The target is the Ras-binding domain of human phosphatidylinositol 4,5-bisphosphate 3-kinase catalytic subunit alpha (PI3Kα). The site is a largely helical surface, interrupted by a short loop, where exposed leucines lie among charged and polar side chains.

Target sequence: KGQIIVVIWVIVSPNNDKQKYTLKINHDCVPEQVIAEAIRKKTRSMLLSSEQLKLCVLEYQGKYILKVCGCDEYFLEKYPLSQYKYIRSCIMLGRMPNLMLMA

Starting antibody Fv: VH: QVQLVQSGAEVKKPGSSVKVSCKASGYTFTDSLINWVRQAPGQGLEYLGIIRVDDDIINYNEKFKGRVTITADKSTSTAYMELSSLRSEDTAVYYCARSASEPTSEDDYRYVWGQGTMVTVSS VL: DVVMTQSPLSLPVTLGQPASISCRSSQSLRLYTLITSLYWFQQRPGQSPRRLIYQASTRDSGVPDRFSGSGSGTDFTLKISRVEAEDVGVYYCMQSRHMPHTFGQGTKLEIK

Backbone model:
């Protein structure tokens, strides 16, 4: 209850390939928390220790923001996801939000 | 507080196998990366492999991949390393070492070693 | 495999004097921008190793501040500002950026 499924797209060097990560998260999460969950999923196979993972998350949170795929809507503030119009619209229509990590 | 206790010393013949246990206490066992490292007498440290206990993701040093098996038993909070087809050059002290694997761990800065298990391989 | 090369391999030091141990890796140990996967361990005679430094320069809890780590990329240094009798032992660098994890050869620190 209170969970939503969000798709996060990440550009992977060097070929600019896109990788997608499907997250089940609380709709009260703020964008920084969503980035953290995406990075945890992205790095799972690397067998990182807790301190390495914390630093990796901090790097992405400091360098990236979430953007709606296909339009110029950015999640710049620290509001719960449920307060963003795009997210509410996706929930109402029964669709999974698609966001991209942008530099 | 955080403690790793290993099984006792073993004397083995060439061609046999040994299984070393590493029992953990003082923390949530699934919040672990368990590393296995050995040290031959008078020599340096040599890495064997690592397991993330939560989901049993393992990476082996390819030098030993055909002979080493690493497992974990969540019900007993014990990790195991088994080395097969023993040779005299496998004579060493075998260590387990733990670091935290959970991003929210309060113990994420501690890296704890077991006391070591001497394995002697002689004909 | 990433080769970790330590120098010197034997380090006799007078009590109270500084000591410096070099560690070089055959490949960069940087992960992304913020992570340098380089560790320093101390093994006193007859004991299991203990971690001194992680992330190239961060001391573990309970490690005296006379120990410091520095470096980035492929070149790293462990320094002891004033060597004490309890510092006798073998010091190893280890990298965890690349699998398998690999150790340097060790540096034996002795009081002369």

All structures and effects described here come from structure prediction, and none has been confirmed by experiment. Numbering is sequential along each chain and follows no antibody scheme. Binder residues are marked VH or VL, and unmarked residues belong to the target. Each candidate is made from and compared with the parent, the best design so far.

## Candidate 1

VH Asp108Glu lengthens a CDR-H3 acid paired with Lys54, and VL Met99Pro alters a CDR-L3 residue resting on Leu47. The predicted effect is neutral, and the parent stays. VH Glu108 keeps the salt bridge and adds a backbone hydrogen bond with Ser50, perhaps offsetting the contact that VL Pro99 gives up.

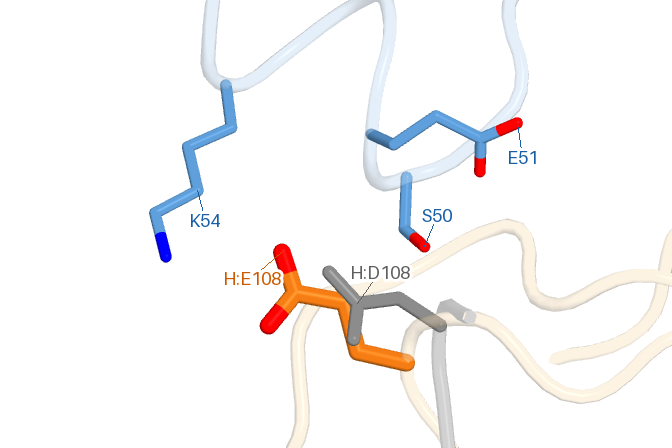
VH Asp108Glu beside Ser50, Glu51 and Lys54, with the old side chain gray, the new one orange and target residues blue. In every panel, a dashed line is a polar contact in that particular model; some don't hold up in repeat predictions, and the text doesn't count them.

## Candidate 2

The replacements are VH Arg52Met, VH Pro103Tyr and VL Ile35Val. The CDR-H2 arginine bonds to the Arg44 backbone and touches Leu47, the proline meets Arg40 and Leu53, and the CDR-L1 isoleucine covers Gln52, Leu55 and Cys56. By the model, this candidate is less likely to bind, and it is dropped. The Fv docks differently, with VH Met52 and VH Tyr103 against Arg44 and VL Val35 against Leu48 and Gln52. That shift obscures the individual contributions.

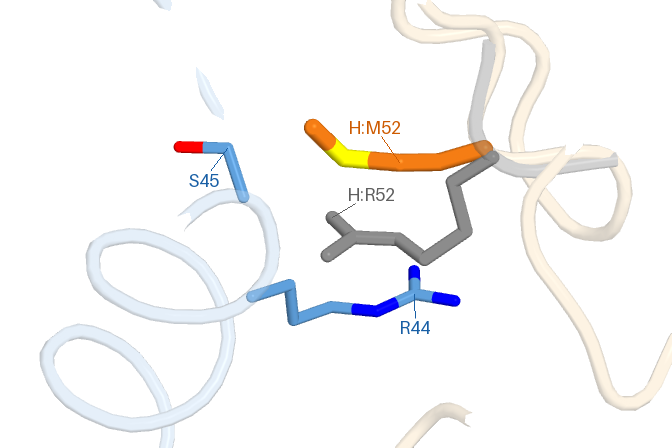
VH Arg52Met near Arg44 and Ser45, with the old binder laid onto the new pose.

## Candidate 3

VH Glu102Gly changes a CDR-H3 residue that grazes Ser50. It comes with VL Tyr32Ser and VL Thr33Lys in CDR-L1, where the tyrosine bonds to Lys42 and lies on Cys56 and Tyr60, and the threonine bonds to Glu59 and Lys63. The predicted effect is negative, so the parent stands. VL Ser32 bonds to Glu59, VL Lys33 sits near the like-charged Lys63, and CDR-H3 gains backbone bonds with Ser50. Lost aromatic packing may outweigh the new bonds.

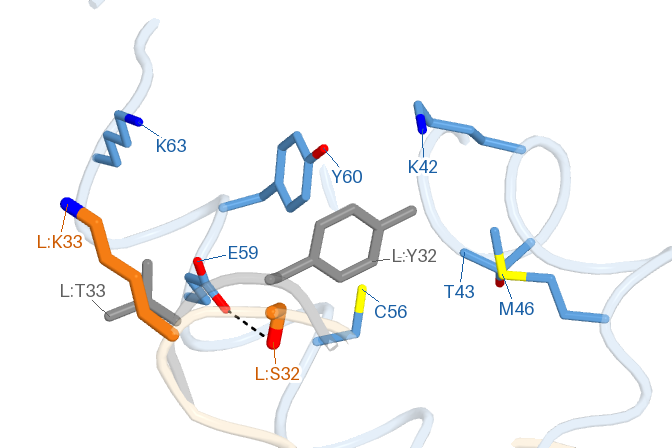
VL Tyr32Ser and VL Thr33Lys among Lys42, Cys56, Glu59, Tyr60 and Lys63.

## Candidate 4

VH Asp55Asn and VH Asp108Met neutralize acids paired with Arg44 and Lys54, respectively. Modelled binding is about as likely as before, and neither is kept. VH Asn55 only brushes Arg44, and VH Arg52 loses its hold on Arg44 and Leu47. VH Met108 lies along Ser50, Glu51 and Lys54, which may compensate, together with new backbone bonds to Ser50.

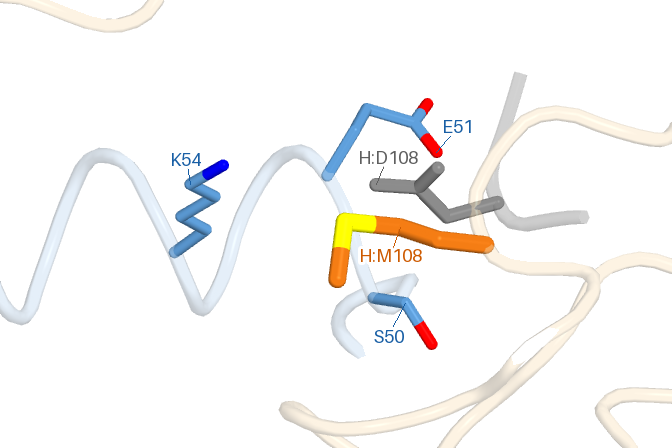
VH Asp108Met with Ser50, Glu51 and Lys54.

## Candidate 5

VL Thr33Lys, VL Ser37Leu and VL Tyr54Asn replace the threonine bonded to Glu59 and Lys63, a CDR-L1 serine bonded to Gln52, and a framework tyrosine against Glu51. The model finds binding less likely, and the set is discarded. VL Lys33 again approaches Lys63, VL Leu37 touches Gln52 without a hydrogen bond, and VL Asn54 bonds to Glu51. Losing the serine's bond or the ring's packing could account for the decline.

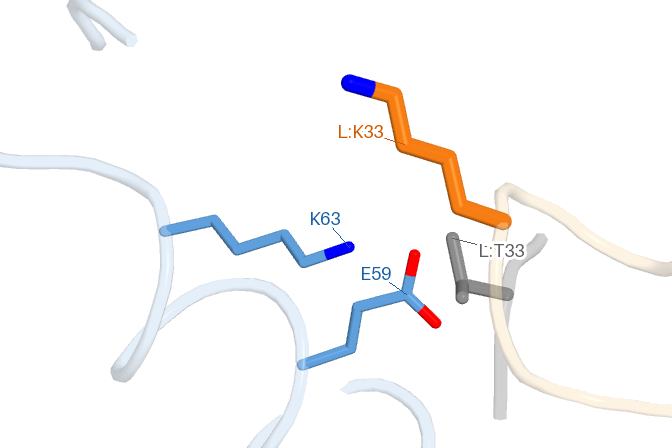
VL Thr33Lys beside Glu59 and Lys63.

## Candidate 6

VL Tyr32Phe removes the hydroxyl from the residue bonded to Lys42, while VL Leu34Ile reshapes a side chain lying on Leu58 and Glu59. The predicted effect is probably negative, and the parent remains. VL Phe32 nestles against Thr43, Met46, Cys56 and Tyr60, but VL Ile34 hardly reaches Glu59 and lacks the leucine's backbone bond. Branching close to the main chain may fit this loop poorly.

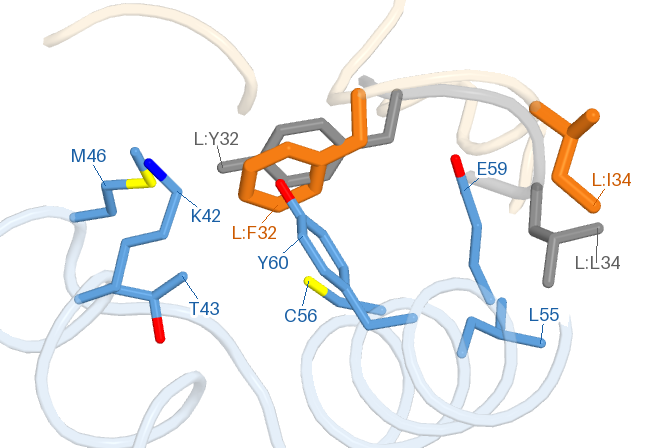
VL Tyr32Phe and VL Leu34Ile with Lys42, Thr43, Met46, Cys56, Glu59 and Tyr60.

## Candidate 7

VH Ala100Gln enlarges a CDR-H3 residue joined to Ser50 backbone to backbone, and VL Thr33Trp replaces the partner of Glu59 and Lys63. The prediction hardly moves, so both are set aside. VH Gln100 adds a bond to Ser50, and VL Trp33 spreads over Glu59, Tyr60, Lys63 and Tyr64. These gains may merely balance the loss of the threonine's side-chain bonds and some packing elsewhere.

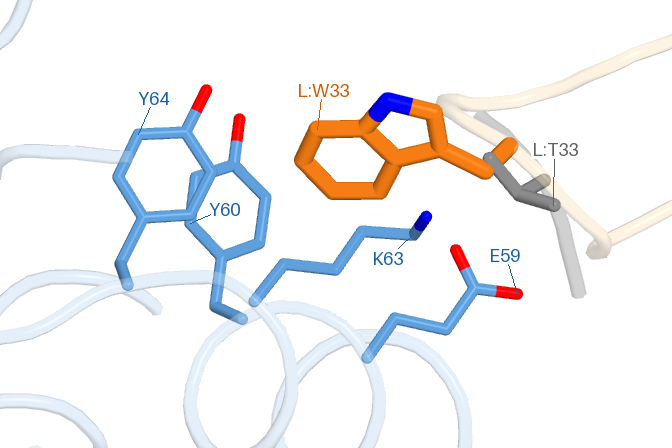
VL Thr33Trp with Glu59, Tyr60, Lys63 and Tyr64.

## Candidate 8

VL Thr33Lys, at the contact with Glu59 and Lys63, is now paired with VL Gln55Ile, at a CDR-L2 position touching Leu55. The predicted effect is negligible, and the parent is retained. VL Lys33 keeps only its backbone bond with Glu59, while VL Ile55 reaches both Glu51 and Leu55. Either the isoleucine compensates, or the lysine is not the main liability in candidates 3 and 5.

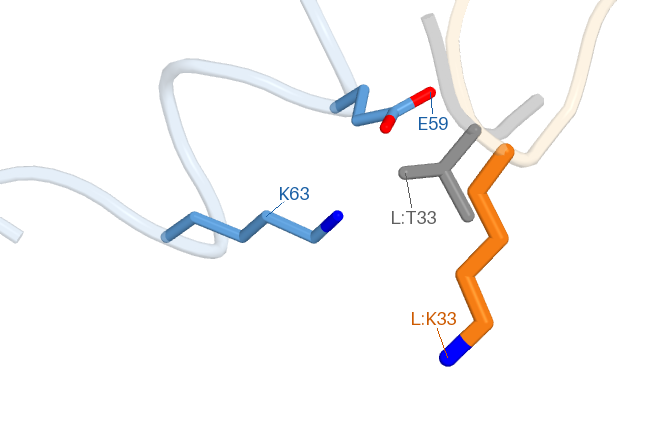
VL Thr33Lys near Glu59 and Lys63.

## Candidate 9

VH Glu102Ile, VH Asp108Glu and VL Ser96Asn alter residues that respectively skim Ser50, pair with Lys54 and bond to Gln52 from CDR-L3. This candidate is more likely to bind, by the model, and becomes the parent. VH Ile102 stays marginal, VH Glu108 keeps the salt bridge, and VL Asn96 makes a backbone hydrogen bond with Gln52. VL Tyr39 gains a bond to Ser49 and packing against Glu51, so the benefit may be indirect, although no single replacement can be credited.

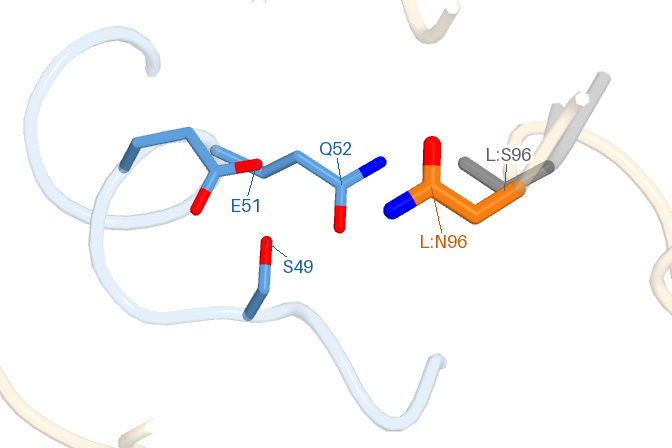
VL Ser96Asn with Ser49, Glu51 and Gln52.

## Candidate 10

VH Arg52Ser shortens the residue holding Arg44 and Leu47, and VH Pro103Leu replaces a proline that now rests on Ser50. The predicted effect is negative, and neither goes forward. VH Leu103 reaches Leu53 and Lys54, but VH Ser52 scarcely meets Leu47, and the VL bonds to Ser49 and Gln52 from candidate 9 disappear. As in candidate 2, the arginine may help seat the Fv despite its like charge with Arg44.

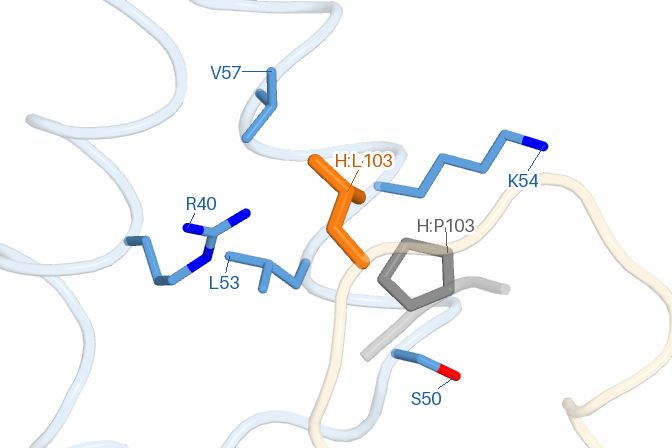
VH Pro103Leu among Arg40, Ser50, Leu53, Lys54 and Val57.

## Candidate 11

VL Thr33Ser removes a methyl group at Glu59, and VL Asn96Ser restores the original partner of Gln52. Binding becomes less likely in the model, so the parent holds. VL Ser33 preserves the hydrogen bonds but no longer packs against Glu59. VL Ser96 still bonds to Gln52, while VL Tyr39 loses its recent gains. This suggests that the asparagine supports the tyrosine, though the missing methyl may also matter.

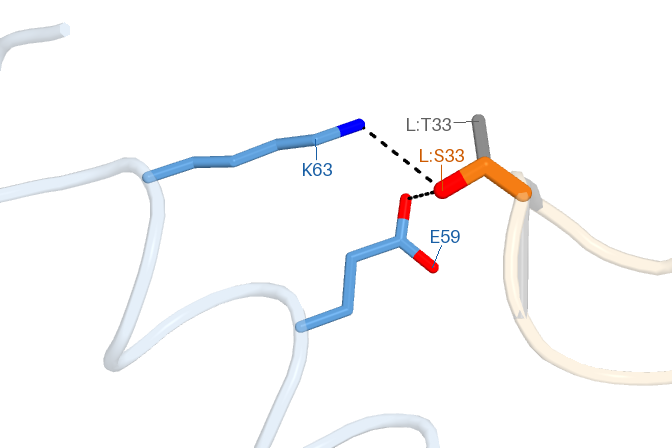
VL Thr33Ser beside Glu59 and Lys63.

## Candidate 12

VH Pro103Leu, at the Ser50 contact, is combined with VL Ile35Val, which trims a residue covering Gln52, Leu55 and Cys56. The predicted effect is positive, and both pass into the new parent. VH Leu103 lies against Arg40, Leu53, Lys54 and Val57, VL Val35 retains Gln52 and Leu55, and VH residues 100 to 102 gain backbone bonds with Ser50. Leucine plausibly suits this patch of aliphatic residues and long side-chain stems. Unlike candidate 10, this design also retains VH Arg52.

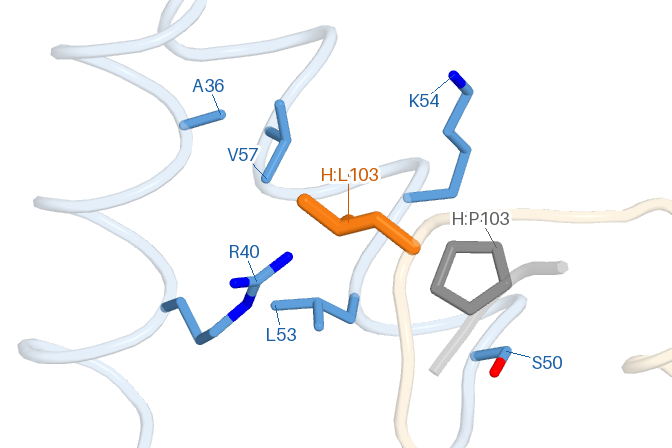
VH Pro103Leu with Ala36, Arg40, Ser50, Leu53, Lys54 and Val57.

## Candidate 13

VH Leu103Phe enlarges the residue on that patch, VH Tyr109Trp alters a contact with Ser50 and Glu51, and VL Tyr32Thr removes the ring from Cys56 and Tyr60. The model makes this candidate less likely to bind, and it is dropped. VH Phe103 loses Arg40, VH Trp109 meets Glu51 and Lys54, and VL Thr32 trades Tyr60 for a bond to Glu59. The newly gained Ser50 bonds vanish, possibly because bulkier rings displace CDR-H3.

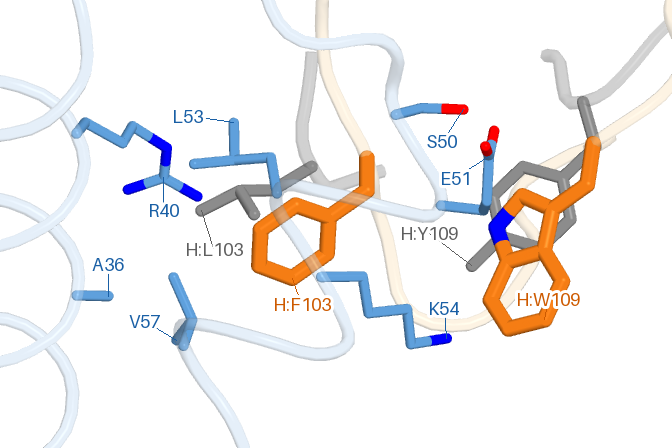
VH Leu103Phe and VH Tyr109Trp near Arg40, Ser50, Glu51, Leu53, Lys54 and Val57.

## Candidate 14

VH Leu103Pro reverts the residue on the Leu53 patch, while VL Tyr32Arg and VL Thr33Glu replace the ring on Cys56 and Tyr60 and the threonine bonded to Glu59. No clear change is predicted, and the parent stays. VH Pro103 touches only Ser50 and Lys54, and VH residues 100 to 102 lose backbone bonds with Ser50. However, VL Arg32 keeps Tyr60, forms a salt bridge with Glu59 and bonds to Tyr64, which may compensate. VL Glu33 preserves the backbone bond with Glu59.

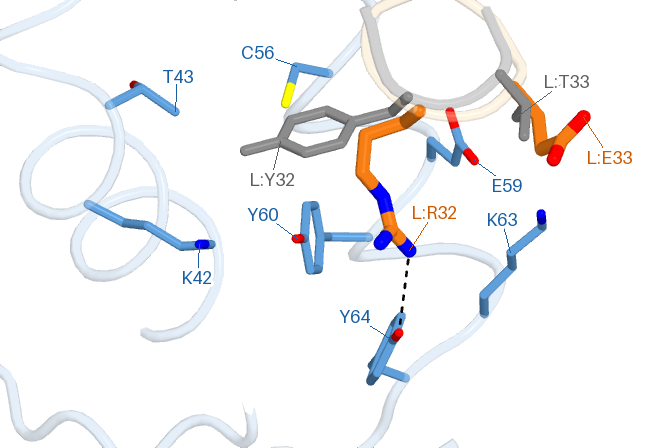
VL Tyr32Arg and VL Thr33Glu among Cys56, Glu59, Tyr60, Lys63 and Tyr64.

## Candidate 15

VH Ala100Thr changes a backbone partner of Ser50, and VH Tyr109Ser removes a ring lying on Ser50 and Glu51. The candidate is about as likely to bind as the parent, by the model, and is not adopted. VH Thr100 adds a hydrogen bond to Ser50, whereas VH Ser109 makes no lasting contact. The ring may be dispensable, or the new bond may cover its loss.

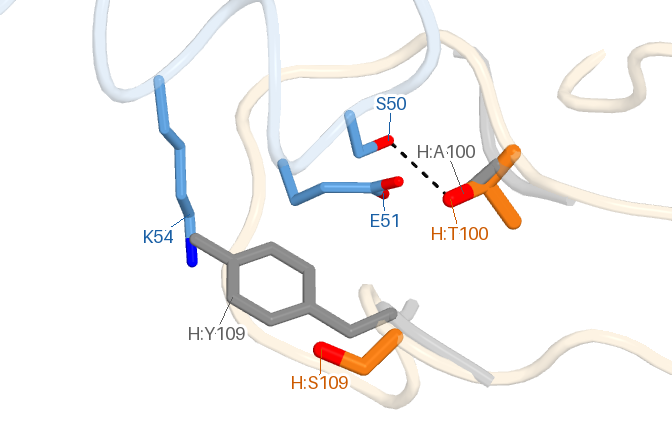
VH Ala100Thr and VH Tyr109Ser with Ser50, Glu51 and Lys54.

## Candidate 16

VL Thr33Leu replaces the threonine bonded to Glu59, and VL Tyr54His changes the framework ring against Glu51. The predicted effect is negative, leaving the parent in place. VL Leu33 keeps just the backbone bond, and VL His54 still touches Glu51. CDR-H3 also loses backbone bonds with Ser50, a possible cause that the local contacts do not explain.

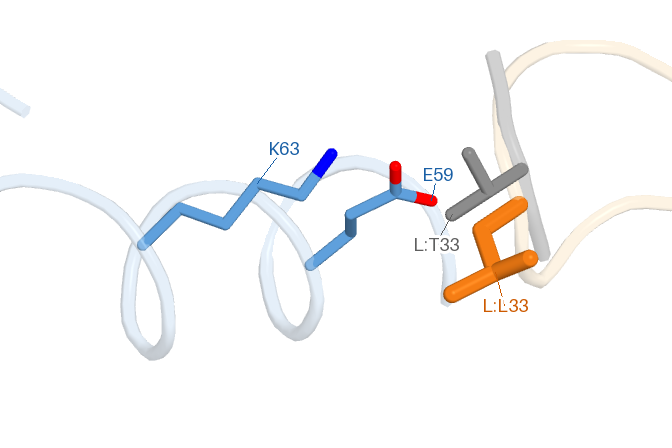
VL Thr33Leu beside Glu59 and Lys63.

## Candidate 17

VH Ile57Tyr enlarges a CDR-H2 residue touching Leu47, and VH Ile102Thr alters one with a backbone bond to Ser50. The model finds binding more likely, and both replacements are kept. VH Tyr57 extends across Arg44, Ser45 and Leu47, VH Thr102 retains its bond, and VH Ser105 gains a backbone bond with Lys54. The ring's wider coverage is a plausible cause, although a more polar residue at VH position 102 may also help.

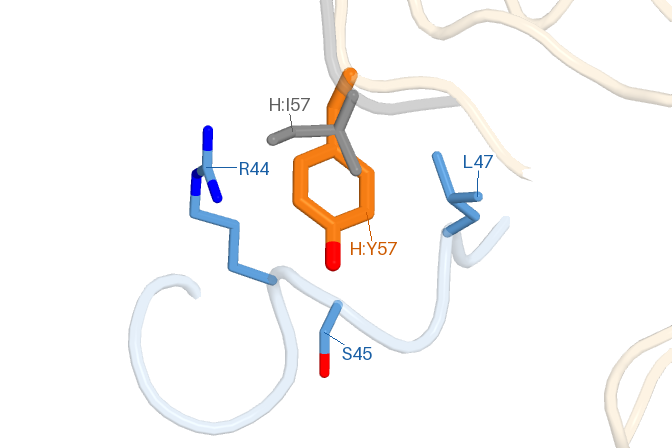
VH Ile57Tyr with Arg44, Ser45 and Leu47.

## The resulting design

Candidate 17 is the best overall. By the model, it is far more likely to bind than the starting Fv, and its interface is predicted with confidence. It carries VH Ile57Tyr, VH Glu102Thr, VH Pro103Leu, VH Asp108Glu, VL Ile35Val and VL Ser96Asn.

Final sequence: VH: QVQLVQSGAEVKKPGSSVKVSCKASGYTFTDSLINWVRQAPGQGLEYLGIIRVDDDYINYNEKFKGRVTITADKSTSTAYMELSSLRSEDTAVYYCARSASTLTSEDEYRYVWGQGTMVTVSS VL: DVVMTQSPLSLPVTLGQPASISCRSSQSLRLYTLVTSLYWFQQRPGQSPRRLIYQASTRDSGVPDRFSGSGSGTDFTLKISRVEAEDVGVYYCMQNRHMPHTFGQGTKLEIK

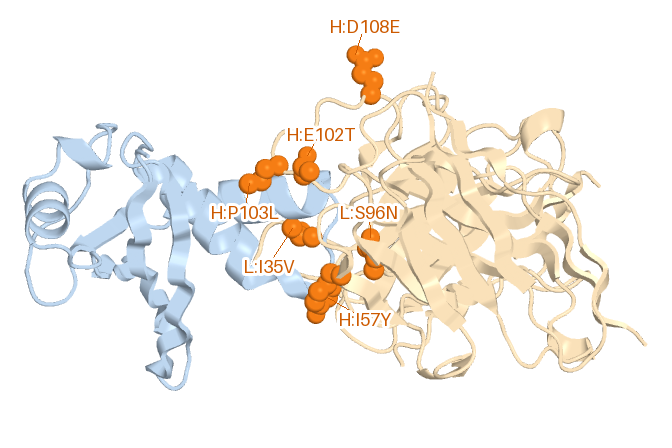
The final complex, with the target pale blue, the binder pale orange and side chains that differ from the start as orange spheres.

## What the target favors

Because every candidate combines replacements, preferences at single positions are inferences. On VH, the predictions favor arginine at 52 and tyrosine at 57 over Arg44 and Leu47, backbone hydrogen bonds from positions 100 to 102 to Ser50, and leucine at 103 against Leu53 and Val57. The acids at VH 55 and 108 and the ring at VH 109 appear more exchangeable.

On VL, they favor a polar network from VL Ser37, VL Tyr39 and VL Asn96 to Ser49, Glu51 and Gln52, with valine at VL 35 against Leu55. VL position 32 seems to need a side chain that reaches Tyr60 and can hydrogen-bond, such as tyrosine or arginine. Threonine at VL 33 suits Glu59 and Lys63, although other residues are tolerated in some combinations.

The predictions argue against removing VH Arg52, replacing VL Tyr54 or placing a small residue at VL 32, and more tentatively against isoleucine at VL 34 or larger rings at VH 103 and 109 together.